The binder covers a helical surface rich in aspartates, with a few lysines and a small hydrophobic patch among them. This surface belongs to a DUF4142 domain-containing protein from Hymenobacter, and the binder is a nanobody. All structures and binding outcomes here come from a computer model, not from measurement.

Target sequence: MLSSSYRTVALWGSLLALAAACSPEQSQKDPVAEAQFQNEKRIGDENVTKKQERDAEFMVEAASDGLLEVELGRLAQQKATQPAVKNFGQHMATQHAEANAALKTLAEQKGLVLPASLGRDQQETYRKLSGLTGSQFDKAYMDLMVDDHKKDVDEFEDMSEDAYDGDIRGFAAKYAPVLKQHLEMAEQVNDQVEKLP

Starting nanobody: EVQLVESGGGLVQPGGSLRLSCAASGYRFSRMDFGWYRQAPGKGREFVAAIDAGGSTNYADSVKGRFTISRDNSKNTVYLQMNSLRAEDTAVYYCAAKHELRGKFDYWGQGTQVTVSS

Structure prediction before any mutation:
Amino acid sequence: MLSSSYRTVALWGSLLALAAACSPEQSQKDPVAEAQFQNEKRIGDENVTKKQERDAEFMVEAASDGLLEVELGRLAQQKATQPAVKNFGQHMATQHAEANAALKTLAEQKGLVLPASLGRDQQETYRKLSGLTGSQFDKAYMDLMVDDHKKDVDEFEDMSEDAYDGDIRGFAAKYAPVLKQHLEMAEQVNDQVEKLP
Amino acid sequence: EVQLVESGGGLVQPGGSLRLSCAASGYRFSRMDFGWYRQAPGKGREFVAAIDAGGSTNYADSVKGRFTISRDNSKNTVYLQMNSLRAEDTAVYYCAAKHELRGKFDYWGQGTQVTVSS
């Protein structure tokens, strides 16, 4: 269980910094990196601003996170021991799938490329959770859901004010309160599962 | 909001020692993995050491036997003890964090400068 001792730990240390996030080789093997690379290339060719590049990064991040939330929610429906966690997982799978569809439509309207599948790091997250059973699964899933939604709420609230494209700004504004509701639900369920033996 | 603040950098002679600290705030420290990365002028950021939520550690070959990463969950602090320092260790050192279930580090500190020179 100690594969983290490998040199692959020397990966990217940050979020979607513009040009530093991807190389052509890595983007070909990682759906998230490939989407980022294609958008950066197209935006640069169109002589666009930093804010438009930020918009594209947000769209890719939102799509990638949404794909993971759906898959983890489905996993929780199957593996969780507590009814509250199963119900939370179903809610995540349903609502993030709906948001993903809206995001895909928006990306098509803006000529933006979105990842079609989980990135390499997200596959690792899925694998780690899949290996847990019993109350350890419930605890780990809910703790991760709290952390993920805190990050998502912050990102969507920021973009609801700062996105360059008005439709992207509107999308962020529409879903920020939904993510905040998810966070509150996750915190409540997490409080319950933390008490389990 | 997750914040990582490094301290303890400075100027030291070859063969000397420094201890870096990384104070973490804004989340459940015990569920996080931490790492130290460094970046020398004109070079890319490179891995130095990591410690997972369970306390297991790993190190870059270039620092094995000289550097020790540790964590204190009661103080929400990660340490990097650096012994037998060399000129090649001169860099800005960054603390990094991630949730234990994530595959990459996505929280970063501002960095602290370590300079090894006579």

Residues are numbered sequentially along each chain, without an antibody scheme.

## Step 1: Positions 103 and 107

Q: In the binder's CDR3 loop, Gly103 only grazes the target, while Tyr107 rests on target Lys151. What happens with leucine in place of Gly103 and arginine in place of Tyr107?

A: The design is more likely to bind, by the model, and becomes the running best. The pose shifts, and Leu103 meets target Asp121 through packing and a backbone hydrogen bond. Arg107 keeps the Lys151 contact and takes over a salt bridge to target Asp147 from binder Arg102. Either replacement could explain the gain.

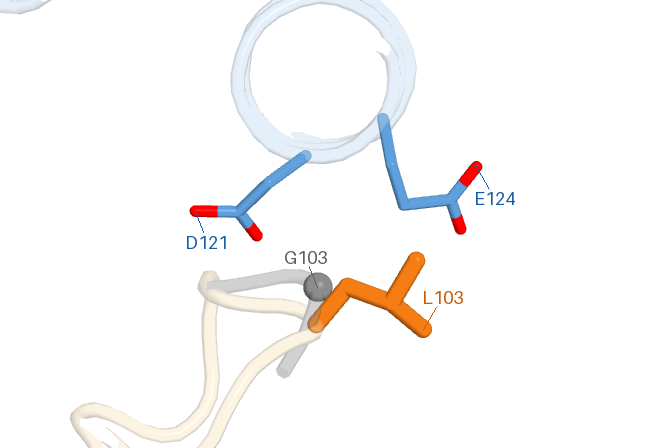
Leucine (orange) in place of Gly103 (gray), with target Asp121 and Glu124 in blue. Only one of the repeated predictions is pictured each time, with dashes for its possible hydrogen bonds; the description keeps to bonds found in a majority of the models.

## Step 2: Position 28

Q: Arg28, in the binder's CDR1 loop, forms a salt bridge with target Asp143 and touches Glu194. What about proline in place of Arg28?

A: Binding is less likely, by the model, so arginine stays. Proline hardly reaches Asp143, and losing the charge pair is the probable cost.

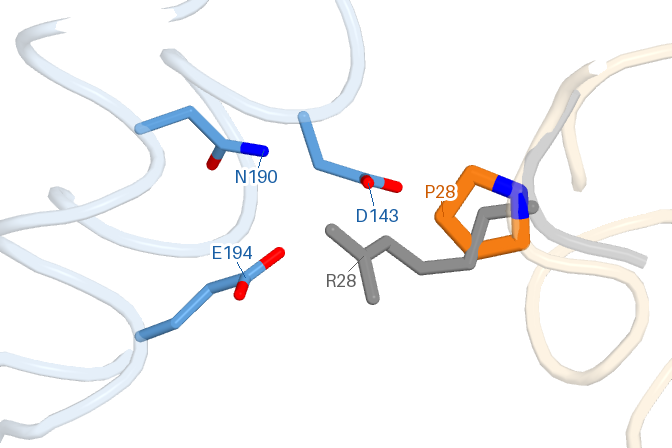
Proline in place of Arg28, with target Asp143, Asn190 and Glu194.

## Step 3: Position 31

Q: Binder Arg31, also in CDR1, lies against target Asp143 in a salt bridge. How does lysine in place of Arg31 fare?

A: The model finds it about as likely to bind, and the running best stands. Lysine makes little contact with Asp143, suggesting that this bridge is dispensable.

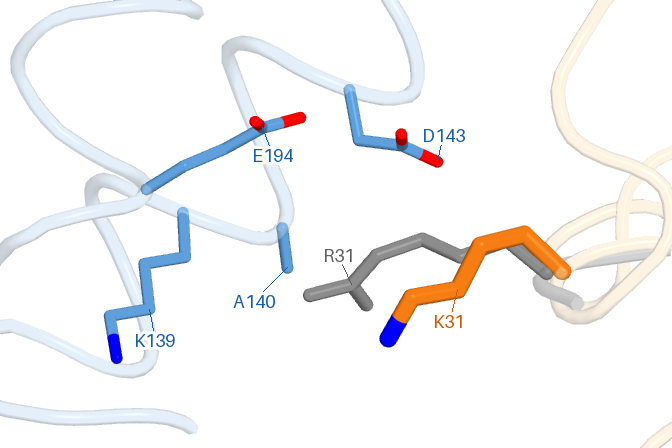
Lysine in place of Arg31, with target Lys139, Ala140, Asp143 and Glu194.

## Step 4: Position 102

Q: In CDR3, Arg102 pairs with target Asp121 and Asp148 and leans on Thr125 and Leu144. What does lysine in place of Arg102 do?

A: The predicted chance of binding hardly moves, and arginine is kept. In a shifted pose, lysine bridges to target Asp147 and Asp148, so either positive side chain seems able to find acidic partners here.

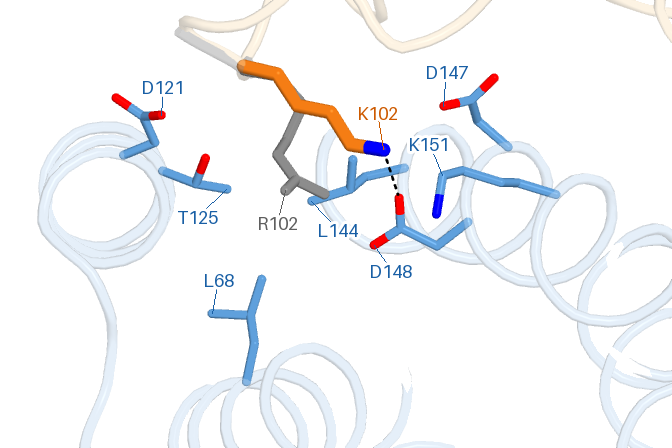
Lysine in place of Arg102, with target residues including Asp121, Asp147 and Asp148.

## Step 5: Positions 27 and 99

Q: CDR1's Tyr27 just brushes target Asp147, while CDR3's His99 hydrogen-bonds to target Asp143 and sits against Leu144 and Asp147. What follows from methionine in place of Tyr27 and threonine in place of His99?

A: This design is far less likely to bind, by the model, and is dropped. Met27 has no stable target contact, and Thr99 keeps only Asp147. Threonine may be too short to do histidine's job, though the two replacements cannot be judged separately.

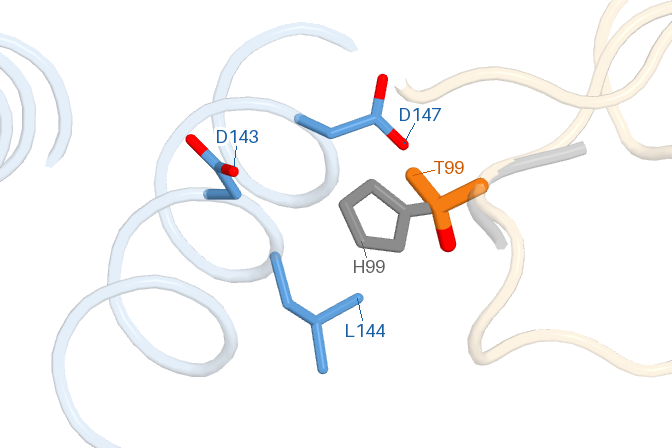
Threonine in place of His99, with target Asp143, Leu144 and Asp147.

## Step 6: Position 28

Q: Binder Arg28 reaches target Asp143 and Glu194. What comes of tyrosine in place of Arg28?

A: The model makes binding less likely, and arginine remains. Tyrosine lies against target Asp143 and Val146 and hydrogen-bonds to Asn190 as the pose shifts. Like proline, it is uncharged, and its new contacts apparently cannot make up for the salt bridge.

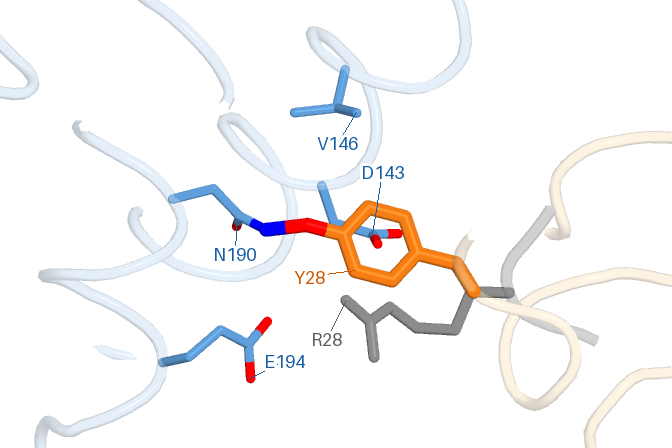
Tyrosine in place of Arg28, with target Asp143, Val146, Asn190 and Glu194.

## Step 7: Position 107

Q: Binder Arg107 bridges to target Asp147 and rests on Lys151. How does lysine in place of Arg107 compare?

A: It is less likely to bind, by the model, and is set aside. The pose shifts and the bridge survives, but binder residues 106 and 107 both stop packing against Lys151. Charge alone seems insufficient here.

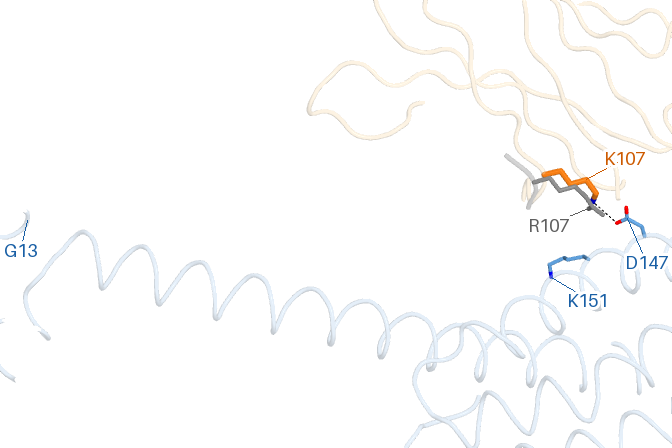
Lysine in place of Arg107, with target Gly13, Asp147 and Lys151.

## Step 8: Position 26

Q: Since step 1, CDR1's Gly26 has made a backbone hydrogen bond to target Lys150. What changes with alanine in place of Gly26?

A: By the model, binding is about equally likely, so glycine stays. Alanine has no lasting target contact, which suggests that the bond contributes little.

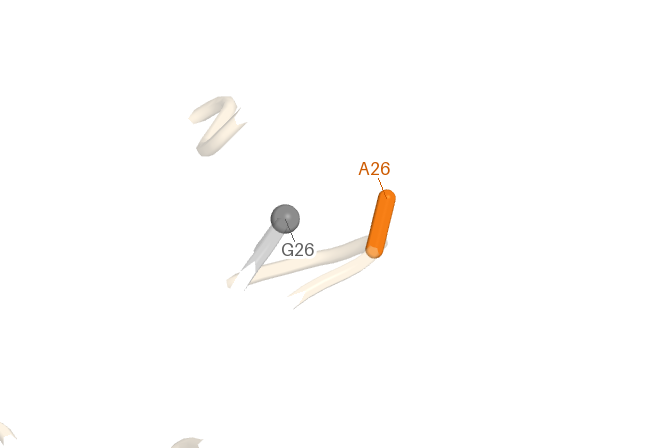
Alanine in place of Gly26, with no target residue near enough to draw.

## Step 9: Position 27

Q: Binder Tyr27 only skims target Asp147. What is the effect of phenylalanine in place of Tyr27?

A: The model judges this design more likely to bind, making it the running best. Phenylalanine lacks tyrosine's hydroxyl and touches Asp147 just as lightly. The contacts do not explain the gain.

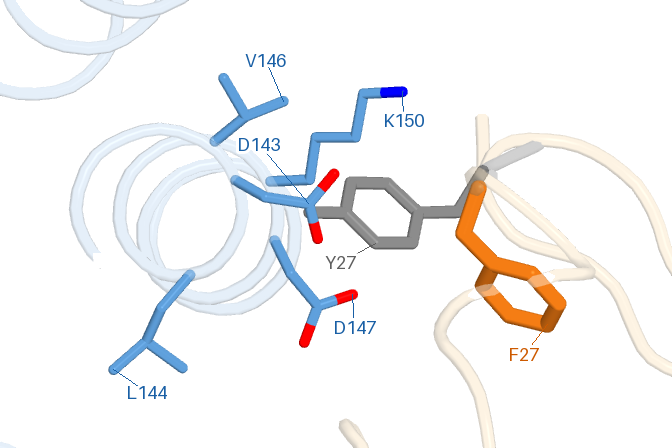
Phenylalanine in place of Tyr27, with target residues including Val146, Asp147 and Lys150.

## Step 10: Positions 103 and 107

Q: Binder Leu103 contacts target Asp121 and Glu124, while binder Arg107 engages Asp147 and Lys151. What about arginine in place of Leu103 and tyrosine in place of Arg107?

A: Together they leave the design less likely to bind, by the model, and neither is kept. In a shifted pose, Arg103 bridges to Asp121 but lacks leucine's backbone hydrogen bond, and binder Arg102 loses its own bridge there. Tyr107 offers Asp147 only a hydrogen bond. Either replacement may be responsible.

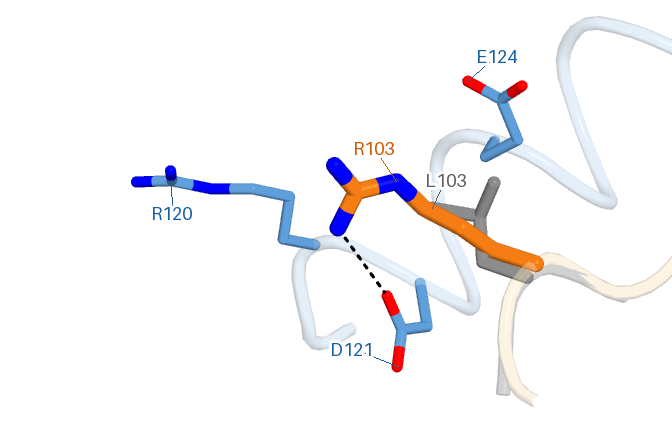
Arginine in place of Leu103, with target Arg120, Asp121 and Glu124.

## Step 11: Positions 101 and 107

Q: CDR3's Leu101 nestles among target Lys128, Leu129, Ala140 and Leu144, and binder Arg107 spans Asp147 and Lys151. How do methionine in place of Leu101 and lysine in place of Arg107 fare?

A: Binding becomes less likely in the model, and the running best holds. Methionine loses Ala140, and lysine loses Lys151. Lysine was already unfavorable alone, so methionine's share is unclear.

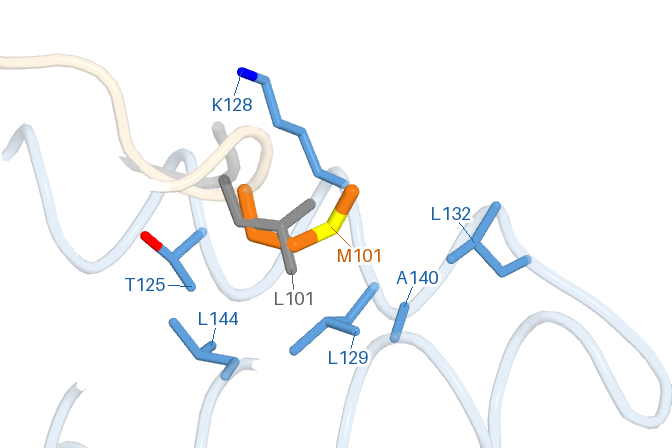
Methionine in place of Leu101, with target residues including Leu129, Ala140 and Leu144.

## Step 12: Position 31

Q: Binder Arg31 still pairs with target Asp143. What happens with histidine in place of Arg31?

A: The result is more likely to bind, by the model, and becomes the running best. Histidine stays against Asp143 without a salt bridge, and binder Arg28 now packs there too. The compact ring may preserve contact that lysine lost while leaving Arg28 more room.

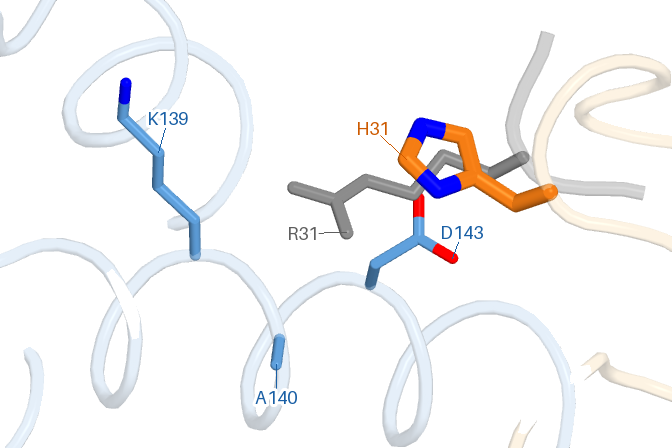
Histidine in place of Arg31, with target Lys139, Ala140 and Asp143.

## Step 13: Position 107

Q: Binder Arg107 holds both the side chain and backbone of target Asp147 and touches Lys151. With Phe27 and His31 now in the binder, what does lysine in place of Arg107 do?

A: The model finds binding far less likely, so arginine stays. Of those three contacts, lysine retains only the salt bridge. Arginine's broad tip, with more hydrogen-bond donors, probably lets it make them all at once.

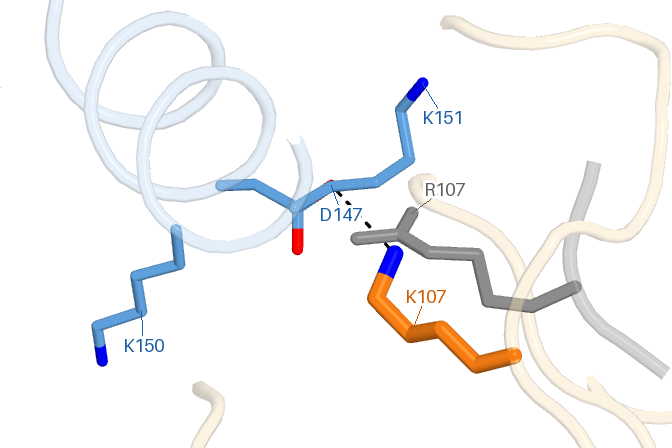
Lysine in place of Arg107, with target Asp147, Lys150 and Lys151.

## Step 14: Position 107

Q: Starting from the same contacts with target Asp147 and Lys151, how does asparagine in place of Arg107 compare?

A: It is much less likely to bind, by the model, and is discarded. The pose shifts, and asparagine merely grazes Lys151. Being short and neutral, it presumably lacks both the reach and the charge.

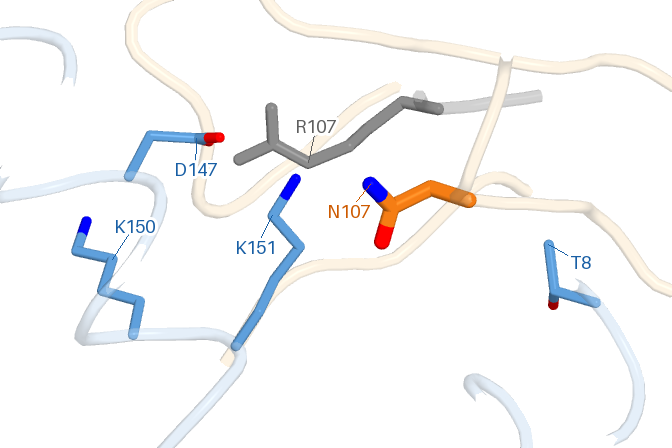
Asparagine in place of Arg107, with target Thr8, Asp147, Lys150 and Lys151.

## Step 15: Positions 101 and 107

Q: Binder Leu101 occupies the hydrophobic patch, and Arg107 contacts target Asp147 and Lys151. What follows from tyrosine in place of Leu101 and tyrosine in place of Arg107?

A: By the model, binding is far less likely, and neither replacement carries forward. Tyr101 trades target Leu144 for Leu132. Tyr107 hydrogen-bonds to Asp147 but loses the salt bridge and Lys151. Added bulk at one position and lost charge at the other could both contribute.

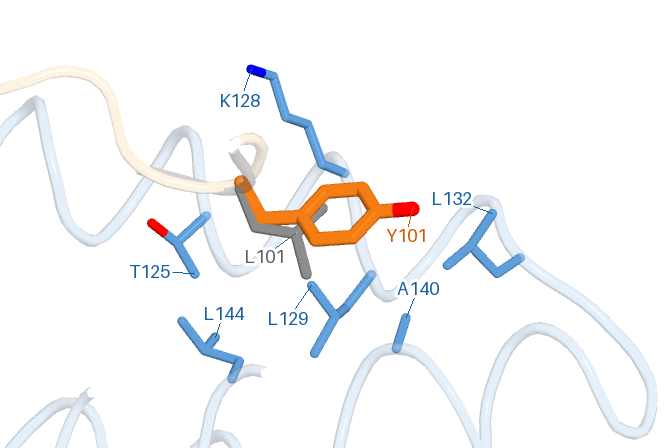
Tyrosine in place of Leu101, with target residues including Leu129, Leu132 and Leu144.

## The final design

The overall best comes from step 12 and carries four replacements: Phe27, His31, Leu103 and Arg107. It is far more likely to bind than the starting nanobody, by the model, and its interface is predicted with confidence.

Final sequence: EVQLVESGGGLVQPGGSLRLSCAASGFRFSHMDFGWYRQAPGKGREFVAAIDAGGSTNYADSVKGRFTISRDNSKNTVYLQMNSLRAEDTAVYYCAAKHELRLKFDRWGQGTQVTVSS

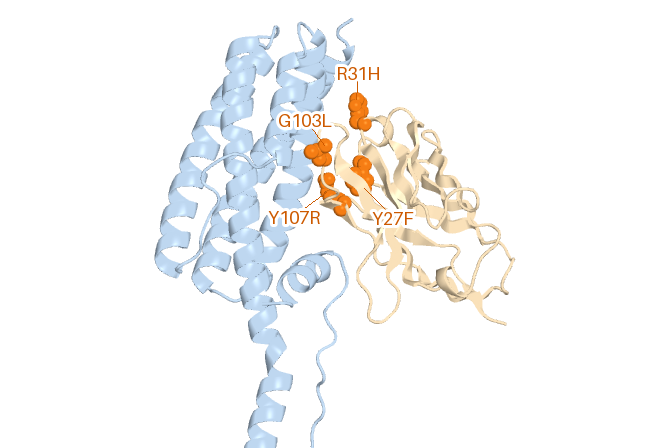
The final complex, with the target pale blue, the binder pale orange and the replaced side chains as orange spheres.

The predictions favor positive side chains that reach this target's aspartates. The clearest case is arginine at binder position 107, against target Asp147 and Lys151. Arginine is also preferred at 28, facing target Asp143 and Glu194, while 102 accepts arginine or lysine. In CDR1, phenylalanine is favored at 27 and histidine at 31.

In CDR3, Leu101 covers the hydrophobic patch, His99 links target Asp143, Leu144 and Asp147, and Leu103 rests on target Asp121. These three look worth keeping, although none was replaced alone.

The predictions argue against proline or tyrosine at 28 and lysine or asparagine at 107. Above all, avoid assuming that a side chain with the same charge will do the same job.